Nanobody edits against a Xanthomonadaceae SPOR domain-containing protein

Target, a SPOR domain-containing protein from Xanthomonadaceae: MGILLQVASFASRENANRALSQLASAGIVGASVSDIVSGGRTLWRLRVAAEDHGRATELASRIAGLGFGRPQIVKD

Starting nanobody, numbered sequentially along the chain: QVQLVESGGGLVQAGGSLRLSCAVSGRTSSVYTLGWFRQAPGKEREFVAGIQRLLGDAYVADSAKGRFTISRDNAKNSVYLQMDSLKPEDTALYYCAAIRSPNLDSIDDPSSIAYWGQGTQVTVSS

A model of the two together, with the target as the first chain:
Amino acid sequence: MGILLQVASFASRENANRALSQLASAGIVGASVSDIVSGGRTLWRLRVAAEDHGRATELASRIAGLGFGRPQIVKD
Amino acid sequence: QVQLVESGGGLVQAGGSLRLSCAVSGRTSSVYTLGWFRQAPGKEREFVAGIQRLLGDAYVADSAKGRFTISRDNAKNSVYLQMDSLKPEDTALYYCAAIRSPNLDSIDDPSSIAYWGQGTQVTVSS
């Protein structure tokens, strides 16, 4: 029942994990890295779950403050 | 708003090297991913390489793997394409491209591009 924000996507799992660690160091929990195949390539999506829209708005602002830009809400 | 200016194109013999530069100006903080496309006469514009500015994560098209390297210098708001082992087939007008998100998979779709440069010509002679 939560809101999912996409922070970024990467060609390297190592860089996706580094970005995940940056979020964790800033106290942002609920982040995950998952793969997707696009155009025959595996890419890595960094996403953060929020409990509701208020939390999502707060998280989006914090994520933007870390230099990722404002994440979009995604629907699976 | 955001302007992209390419430089470094020119005429080079097959097997040679060139380094293209793309300078980003204007609201540079709104640009998170940059890349290169190319268009040969009579062909569609095709993706060459992309790079995410935050971590330098990069993605290179199959036709360029092992020969082209994309890099960035955030302090200079610039992105570079090092082209080695050039072939006549690499002859094209090379465009810098940018999007406003750090979603690297969006850079290879021309319809997702927010900003285009004017292009710099690369000509590789036999």

All structures and binding effects here are computed predictions, not measurements.

1. The first trial is L104F, in CDR3. Binder Leu104 hydrogen bonds through its backbone to target Ser9 and rests against Phe10 and Ala11. The edit is predicted to be helpful, and this design becomes the parent, the base for further edits. The ring keeps both packing partners and reaches target Leu43, which binder Asp105 gives up while gaining a bond to target Gln6. Wider nonpolar coverage probably outweighs a lost backbone-to-backbone bond with Ser9.

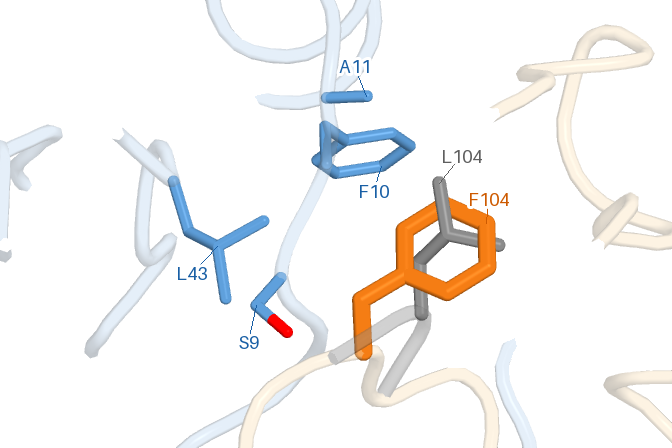
L104F near target Ser9, Phe10, Ala11 and Leu43, with the old side chain gray, the new one orange and target residues blue. Each close-up shows one of several predicted models, with close polar atoms joined by dashes; the text follows the consensus of the predictions, so the two can differ.

2. L54V/D57N/Y59L changes CDR2. In the parent, Leu54 touches target Phe68, and Tyr59 meets target Ala11 and Arg41. Binder Asp57 lies against target Phe10 and hydrogen bonds to Asn15 and the backbone of Ala11 and Ser12. The variant comes out far behind in the prediction. Val54 moves to target Gly67, Leu59 cannot hydrogen bond to Arg41, and Asn57 loses the backbone bonds. A carboxylate may suit that loop better than an amide, though any of the edits could be responsible.

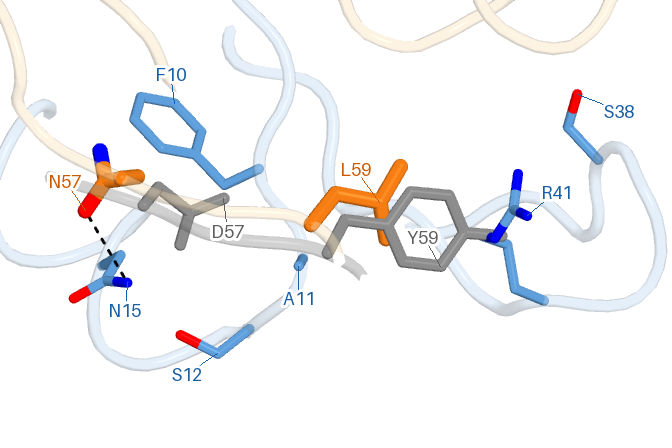
D57N and Y59L with target Ala11, Ser12, Asn15 and Arg41.

3. Y59E replaces the binder tyrosine that leans on target Ala11 and Arg41 and hydrogen bonds to the latter. It is predicted to diminish binding sharply. Glu59 keeps both neighbors and even forms a salt bridge with Arg41, so the contacts do not explain the drop. Perhaps the charge pair cannot repay the cost of shedding water and losing the ring.

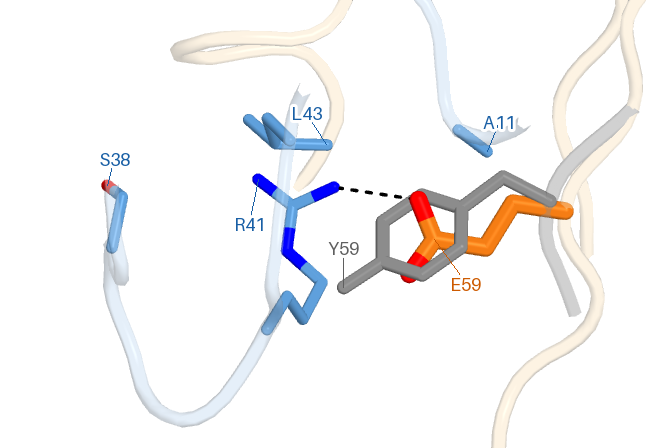
Y59E beside target Ala11, Ser38, Arg41 and Leu43.

4. L54S/D57Y/N103E alters the binder's Leu54, on target Phe68; its Asp57, bonded to the target's Ala11–Ser12 loop; and its CDR3 Asn103, which engages target Gln6, Ala8 and Ser9. The set is predicted to be very harmful. The pose shifts, with Tyr57 lying along the target helix at Arg18, Ala19 and Gln22, Ser54 meeting target Gly67, and Glu103 moving to target Gln72. The new helix contacts apparently cannot replace the hydrogen bonds lost at the loop and strand.

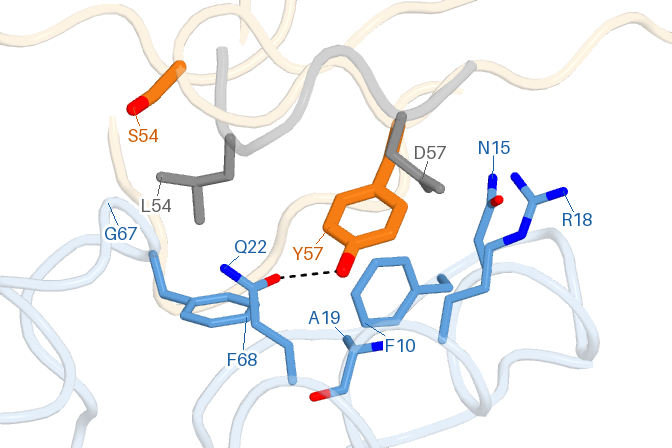
D57Y and L54S near target Arg18, Ala19, Gln22 and Gly67, with the parent laid onto the new pose.

5. D57R puts a long, positive side chain in place of the binder aspartate that holds target Ala11, Ser12 and Asn15. It comes out far behind in the prediction. No reliable binding pose emerges, so there are no new contacts to interpret. Aspartate can accept hydrogen bonds from backbone NH groups, a job arginine is probably unable to take over.

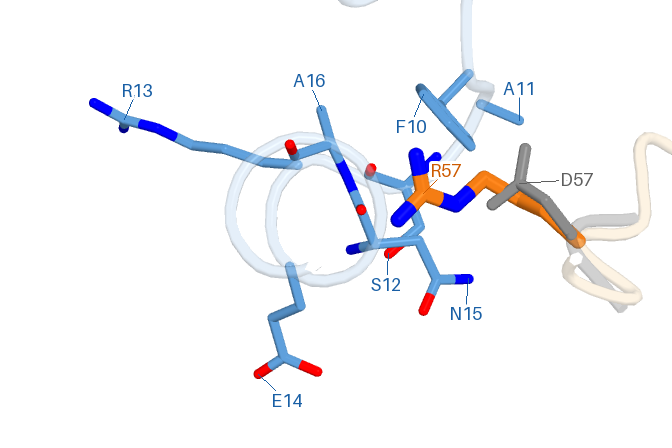
D57R laid onto the parent's pose, near target Ala11, Ser12 and Asn15.

6. D105Q lengthens and neutralizes a CDR3 residue that bonds to target Gln6 and Ser9 by its side chain, and to Ser9 by its backbone too. This is predicted to diminish binding greatly. Gln105 keeps a side-chain bond to Ser9 and touches target Leu43, but the other bonds disappear. Their loss, or that of the charge, is the likely cost.

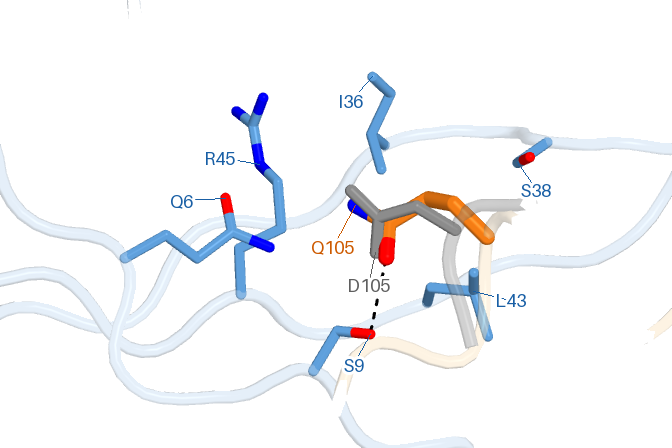
D105Q among target Gln6, Ser9, Leu43 and Arg45.

7. L55F/I99L/N103D/D105E spans CDR2 and CDR3. The parent's Leu55 touches Asn15 and Ala19 on the target helix, its Ile99 has no lasting target contact, and its Asn103 and Asp105 both bond to target Gln6 and Ser9. The combination is predicted to boost binding and becomes the parent. Phe55 adds target Phe10, Arg18 and Gln22, Asp103 still bonds to Gln6 and Ser9, and Glu105 reaches target Arg45 for a salt bridge. Leu99 stays off the interface. The broader ring and longer acid are plausible contributors, but neither is tested alone.

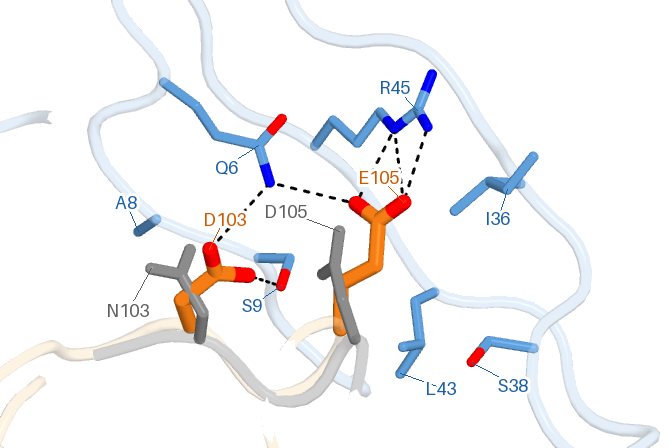
D105E and N103D with target Gln6, Ala8, Ser9 and Arg45.

8. D108L changes a CDR3 aspartate that only grazes target Ser38 and Gly39. The edit is predicted to be harmless, with no real gain, so the parent stays. Leu108 settles against Ser38, probably too near the edge of the interface to matter much.

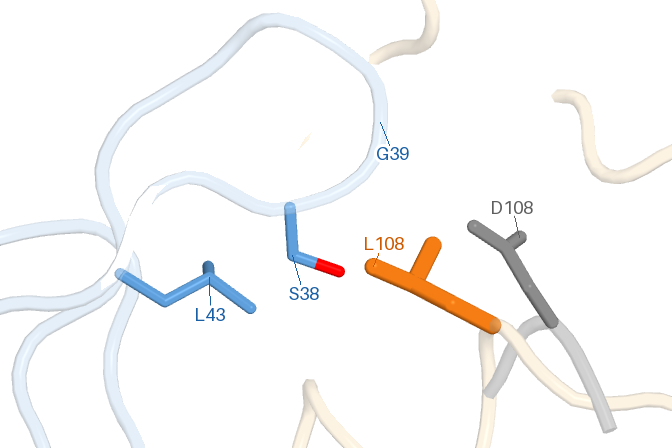
D108L next to target Ser38, Gly39 and Leu43.

9. F55L/P102W/D103T/F104Q edits the binder's helix-facing Phe55 and a stretch of CDR3. There, Pro102 touches target Ala8 and Phe68, Asp103 bonds to target Gln6 and Ser9, and Phe104 covers target Phe10, Ala11 and Leu43. Both Pro102 and Phe104 pair with the Ser9 backbone. In the prediction, the variant falls far behind. Leu55 covers less helix, Trp102 turns to target Gln6 and Gln72, Thr103 hardly makes contact, and Gln104 leaves Ala11. The backbone pairing is gone, suggesting that CDR3 no longer fits along the strand.

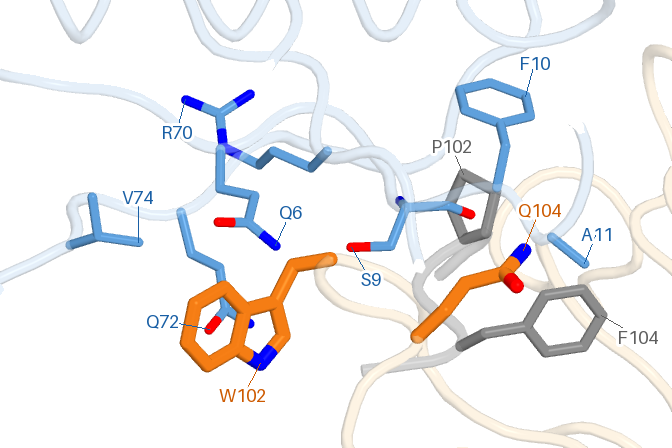
F104Q and P102W near target Gln6, Ser9, Phe10 and Gln72.

10. Q52L swaps a CDR2 glutamine that sits on target Phe10 and hydrogen bonds to the backbone of Ser9. It comes out about level in the prediction and is not kept. Leu52 retains the packing without the bond. Other contacts rearrange, including a new salt bridge from binder Asp108 to target Arg41, so the bond seems either dispensable or compensated.

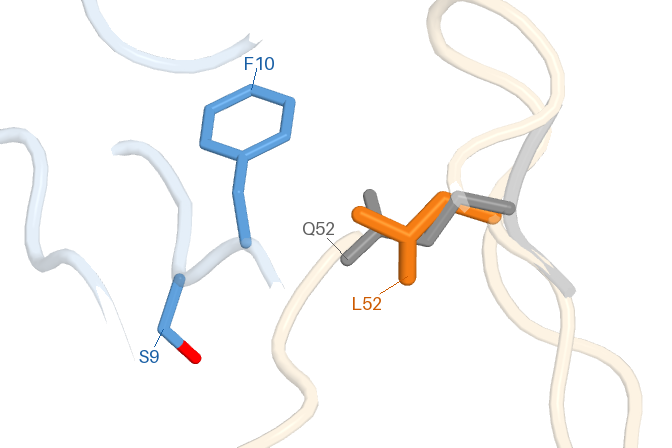
Q52L beside target Ser9 and Phe10.

11. L54M/F55M/P102N replaces the binder's Leu54, on target Phe10 and Phe68; its Phe55, on the helix; and its Pro102, on target Ala8, Ser9 and Phe68. Together they are predicted to be strongly harmful. Met54 trades Phe10 for target Gly67, Met55 loses target Asn15 and Gln22, and Asn102 keeps the Ser9 pairing while bonding to the Phe68 backbone. More flexible residues may fit this surface less snugly, though their separate effects are unknown.

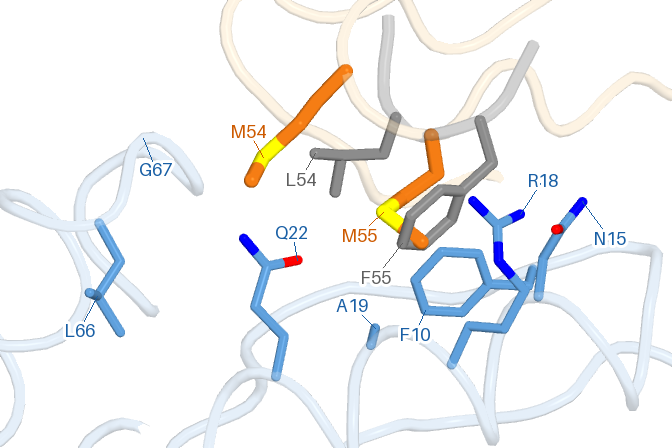
F55M and L54M with target Phe10, Asn15, Arg18 and Gly67.

12. D103N/F104L/D108P restores two starting residues in CDR3 and adds a proline. The parent's Asp103 bonds to target Gln6 and Ser9, its Phe104 covers target Phe10, Ala11 and Leu43, and its Asp108 skims target Ser38 and Gly39. This design comes out ahead in the prediction and becomes the parent. Asn103 engages Gln6 and the target's Ala8 backbone, Leu104 gives up Leu43, and Pro108 makes no persistent contact. Binder Glu105 gains contacts with Ser9 and Arg45. Proline might help shape the loop. Since phenylalanine beats leucine in trial 1, either that preference depends on its neighbors or the other edits outweigh it.

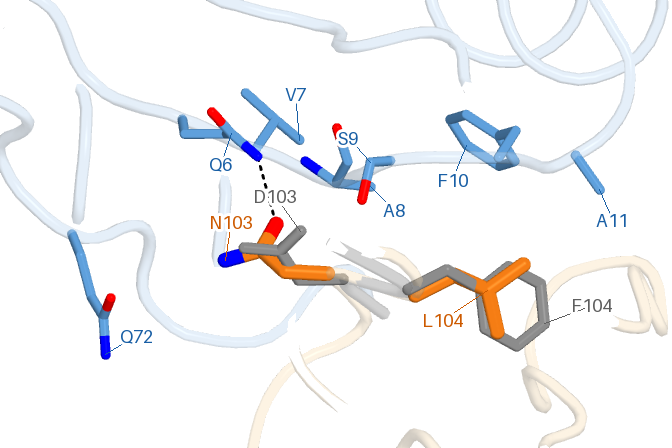
F104L and D103N along target Gln6, Ala8, Ser9 and Phe10.

13. Y32Q/F55L/E105D/P108D involves all three CDRs. Binder Tyr32, in CDR1, rests on target Phe68 and Gly69 and bonds to the Gly69 backbone. The parent's Phe55 covers the helix, its Glu105 links target Gln6, Ser9 and Arg45, and its Pro108 has no regular partner. The edits are predicted to diminish binding substantially. Gln32 loses the bond, Leu55 loses target Arg18, and Asp105 reaches neither Gln6 nor Arg45. A salt bridge from Asp108 to target Arg41 apparently cannot offset the reduced reach elsewhere.

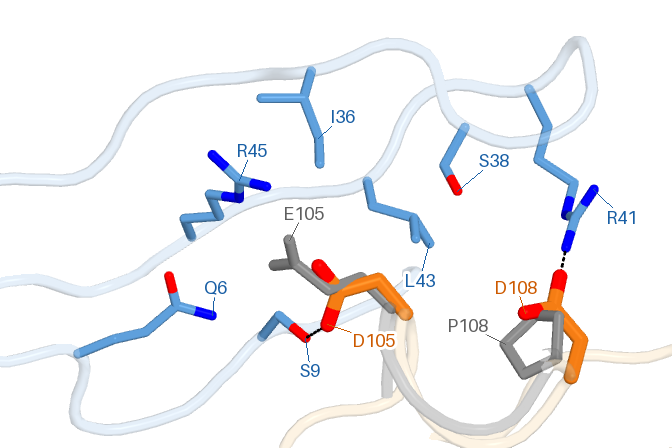
E105D and P108D with target Gln6, Ser9, Arg41 and Arg45.

14. Y32N/P102I/N103V changes the binder tyrosine on target Phe68 and Gly69, along with the CDR3 pair that holds target Gln6, Ala8 and Ser9. The prediction puts it far behind. Asn32 is left almost out of contact, while Ile102 and Val103 touch Ala8 without hydrogen bonding. Binder Leu104 also loses its backbone pairing with Ser9, so the branched side chains may distort the loop.

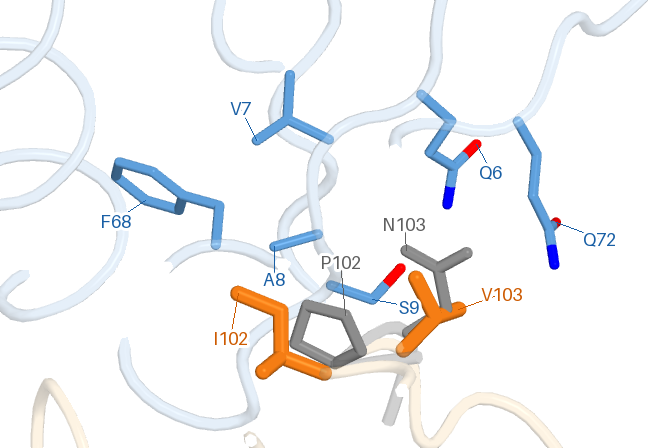
N103V and P102I near target Gln6, Ala8 and Ser9.

15. Y32M removes the binder ring that lies on target Phe68 and Gly69, along with its bond to the Gly69 backbone. It is predicted to be harmless but no improvement, and Tyr32 stays. Met32 touches only Phe68, which binder Pro102 now meets as well. Nonpolar contact with Phe68 seems sufficient here.

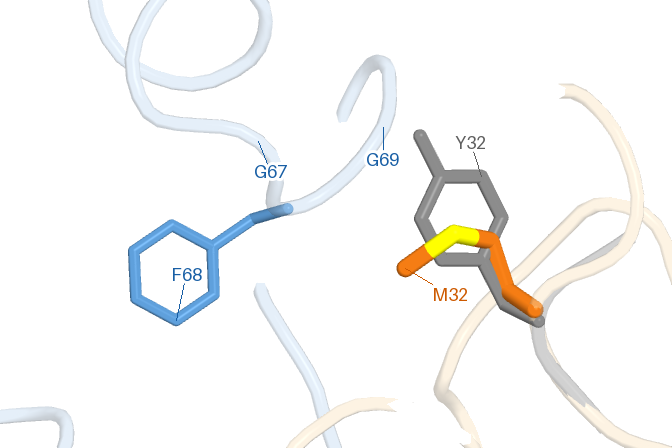
Y32M beside target Gly67, Phe68 and Gly69.

16. Q52W/F55Y/P102F/E105S enlarges the binder's Gln52, on target Ser9 and Phe10; its Phe55, on the helix; and its Pro102, on target Ala8 and Ser9. It also removes the acid paired with target Arg45. The set is predicted to be severely harmful. The variant has no dependable pose, so crowding and the missing salt bridge are only guesses at the cause.

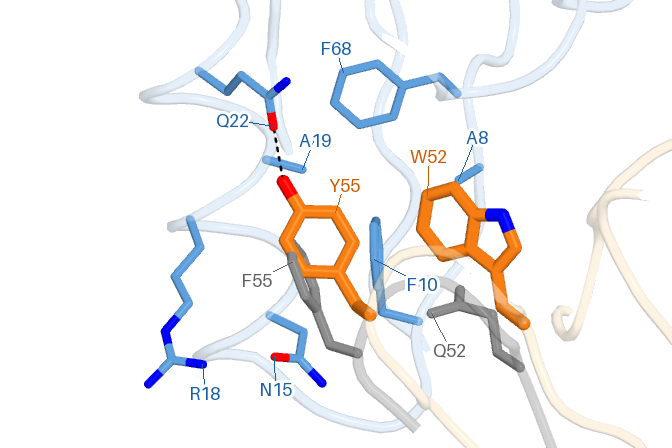
F55Y and Q52W with target Ala8, Phe10, Asn15 and Arg18.

17. Y32L/N103I/L104S replaces the binder's Tyr32, on target Phe68 and Gly69; its Asn103, bonded to target Gln6 and Ala8; and its Leu104, on target Ser9, Phe10 and Ala11. Binding is predicted to diminish steeply. The new residues only brush the target, and binder Pro102 and Glu105 lose their backbone bonds to Ser9. Putting a nonpolar residue at a polar site, and the reverse next door, probably unseats CDR3.

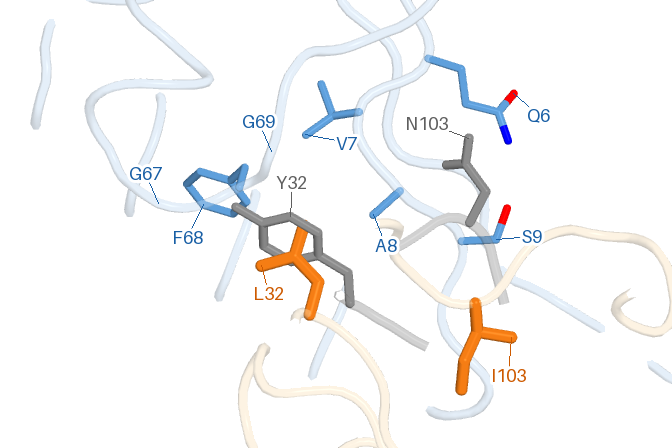
N103I and Y32L near target Gln6, Ser9, Phe68 and Gly69.

18. P102V changes only the binder proline that sits on target Ala8 and pairs with the Ser9 backbone. It comes out far behind in the prediction. Val102 keeps both contacts and adds target Phe68, so the local contacts do not explain this. Binder Tyr32, Leu54 and Tyr59 all lose interactions, suggesting that proline's rigid ring helps position the wider interface.

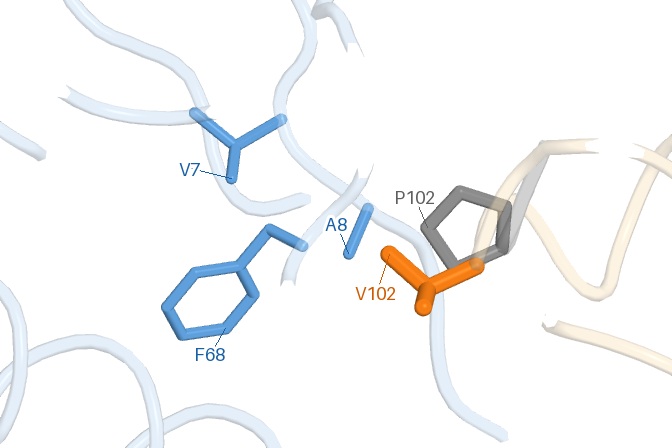
P102V beside target Val7, Ala8 and Phe68.

The best design is the one from trial 12, which comes out far ahead of the start in the prediction and has a confidently modelled interface. It carries L55F/I99L/D105E/D108P, with binder positions 103 and 104 back at their starting residues.

Final nanobody: QVQLVESGGGLVQAGGSLRLSCAVSGRTSSVYTLGWFRQAPGKEREFVAGIQRLFGDAYVADSAKGRFTISRDNAKNSVYLQMDSLKPEDTALYYCAALRSPNLESIPDPSSIAYWGQGTQVTVSS

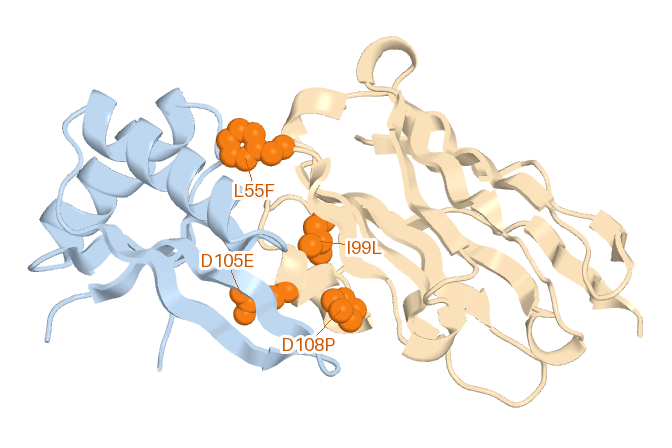
The final complex, with the target pale blue, the binder pale orange and side chains that differ from the start as orange spheres.

The predictions favor a binder whose CDR3 lies along the target strand from Gln6 to Phe10 and pairs with the Ser9 backbone. On the binder, that means proline at 102, a small hydrogen-bonding residue such as asparagine or aspartate at 103, and leucine or phenylalanine at 104. Position 105 favors an acid, with glutamate long enough to reach target Arg45.

In CDR2, they favor Asp57 against the target's Ala11–Ser12 backbone and Asn15, and Tyr59 against target Arg41 and Leu43. Binder Leu54 and Phe55 cover target Phe10, Phe68 and the helix, although their support comes only from combined edits. There is more freedom elsewhere in the binder, which tolerates methionine at 32, leucine at 52, and aspartate, leucine or proline at 108.

The predictions argue against replacing binder Asp57 or Pro102, neutralizing position 105, or trading Tyr59 for an acid. Combinations that put branched residues at 103 or polar ones at 104 also fare poorly. An added salt bridge or packing contact does not by itself improve predicted binding, so judge it by whether the rest of the interface holds.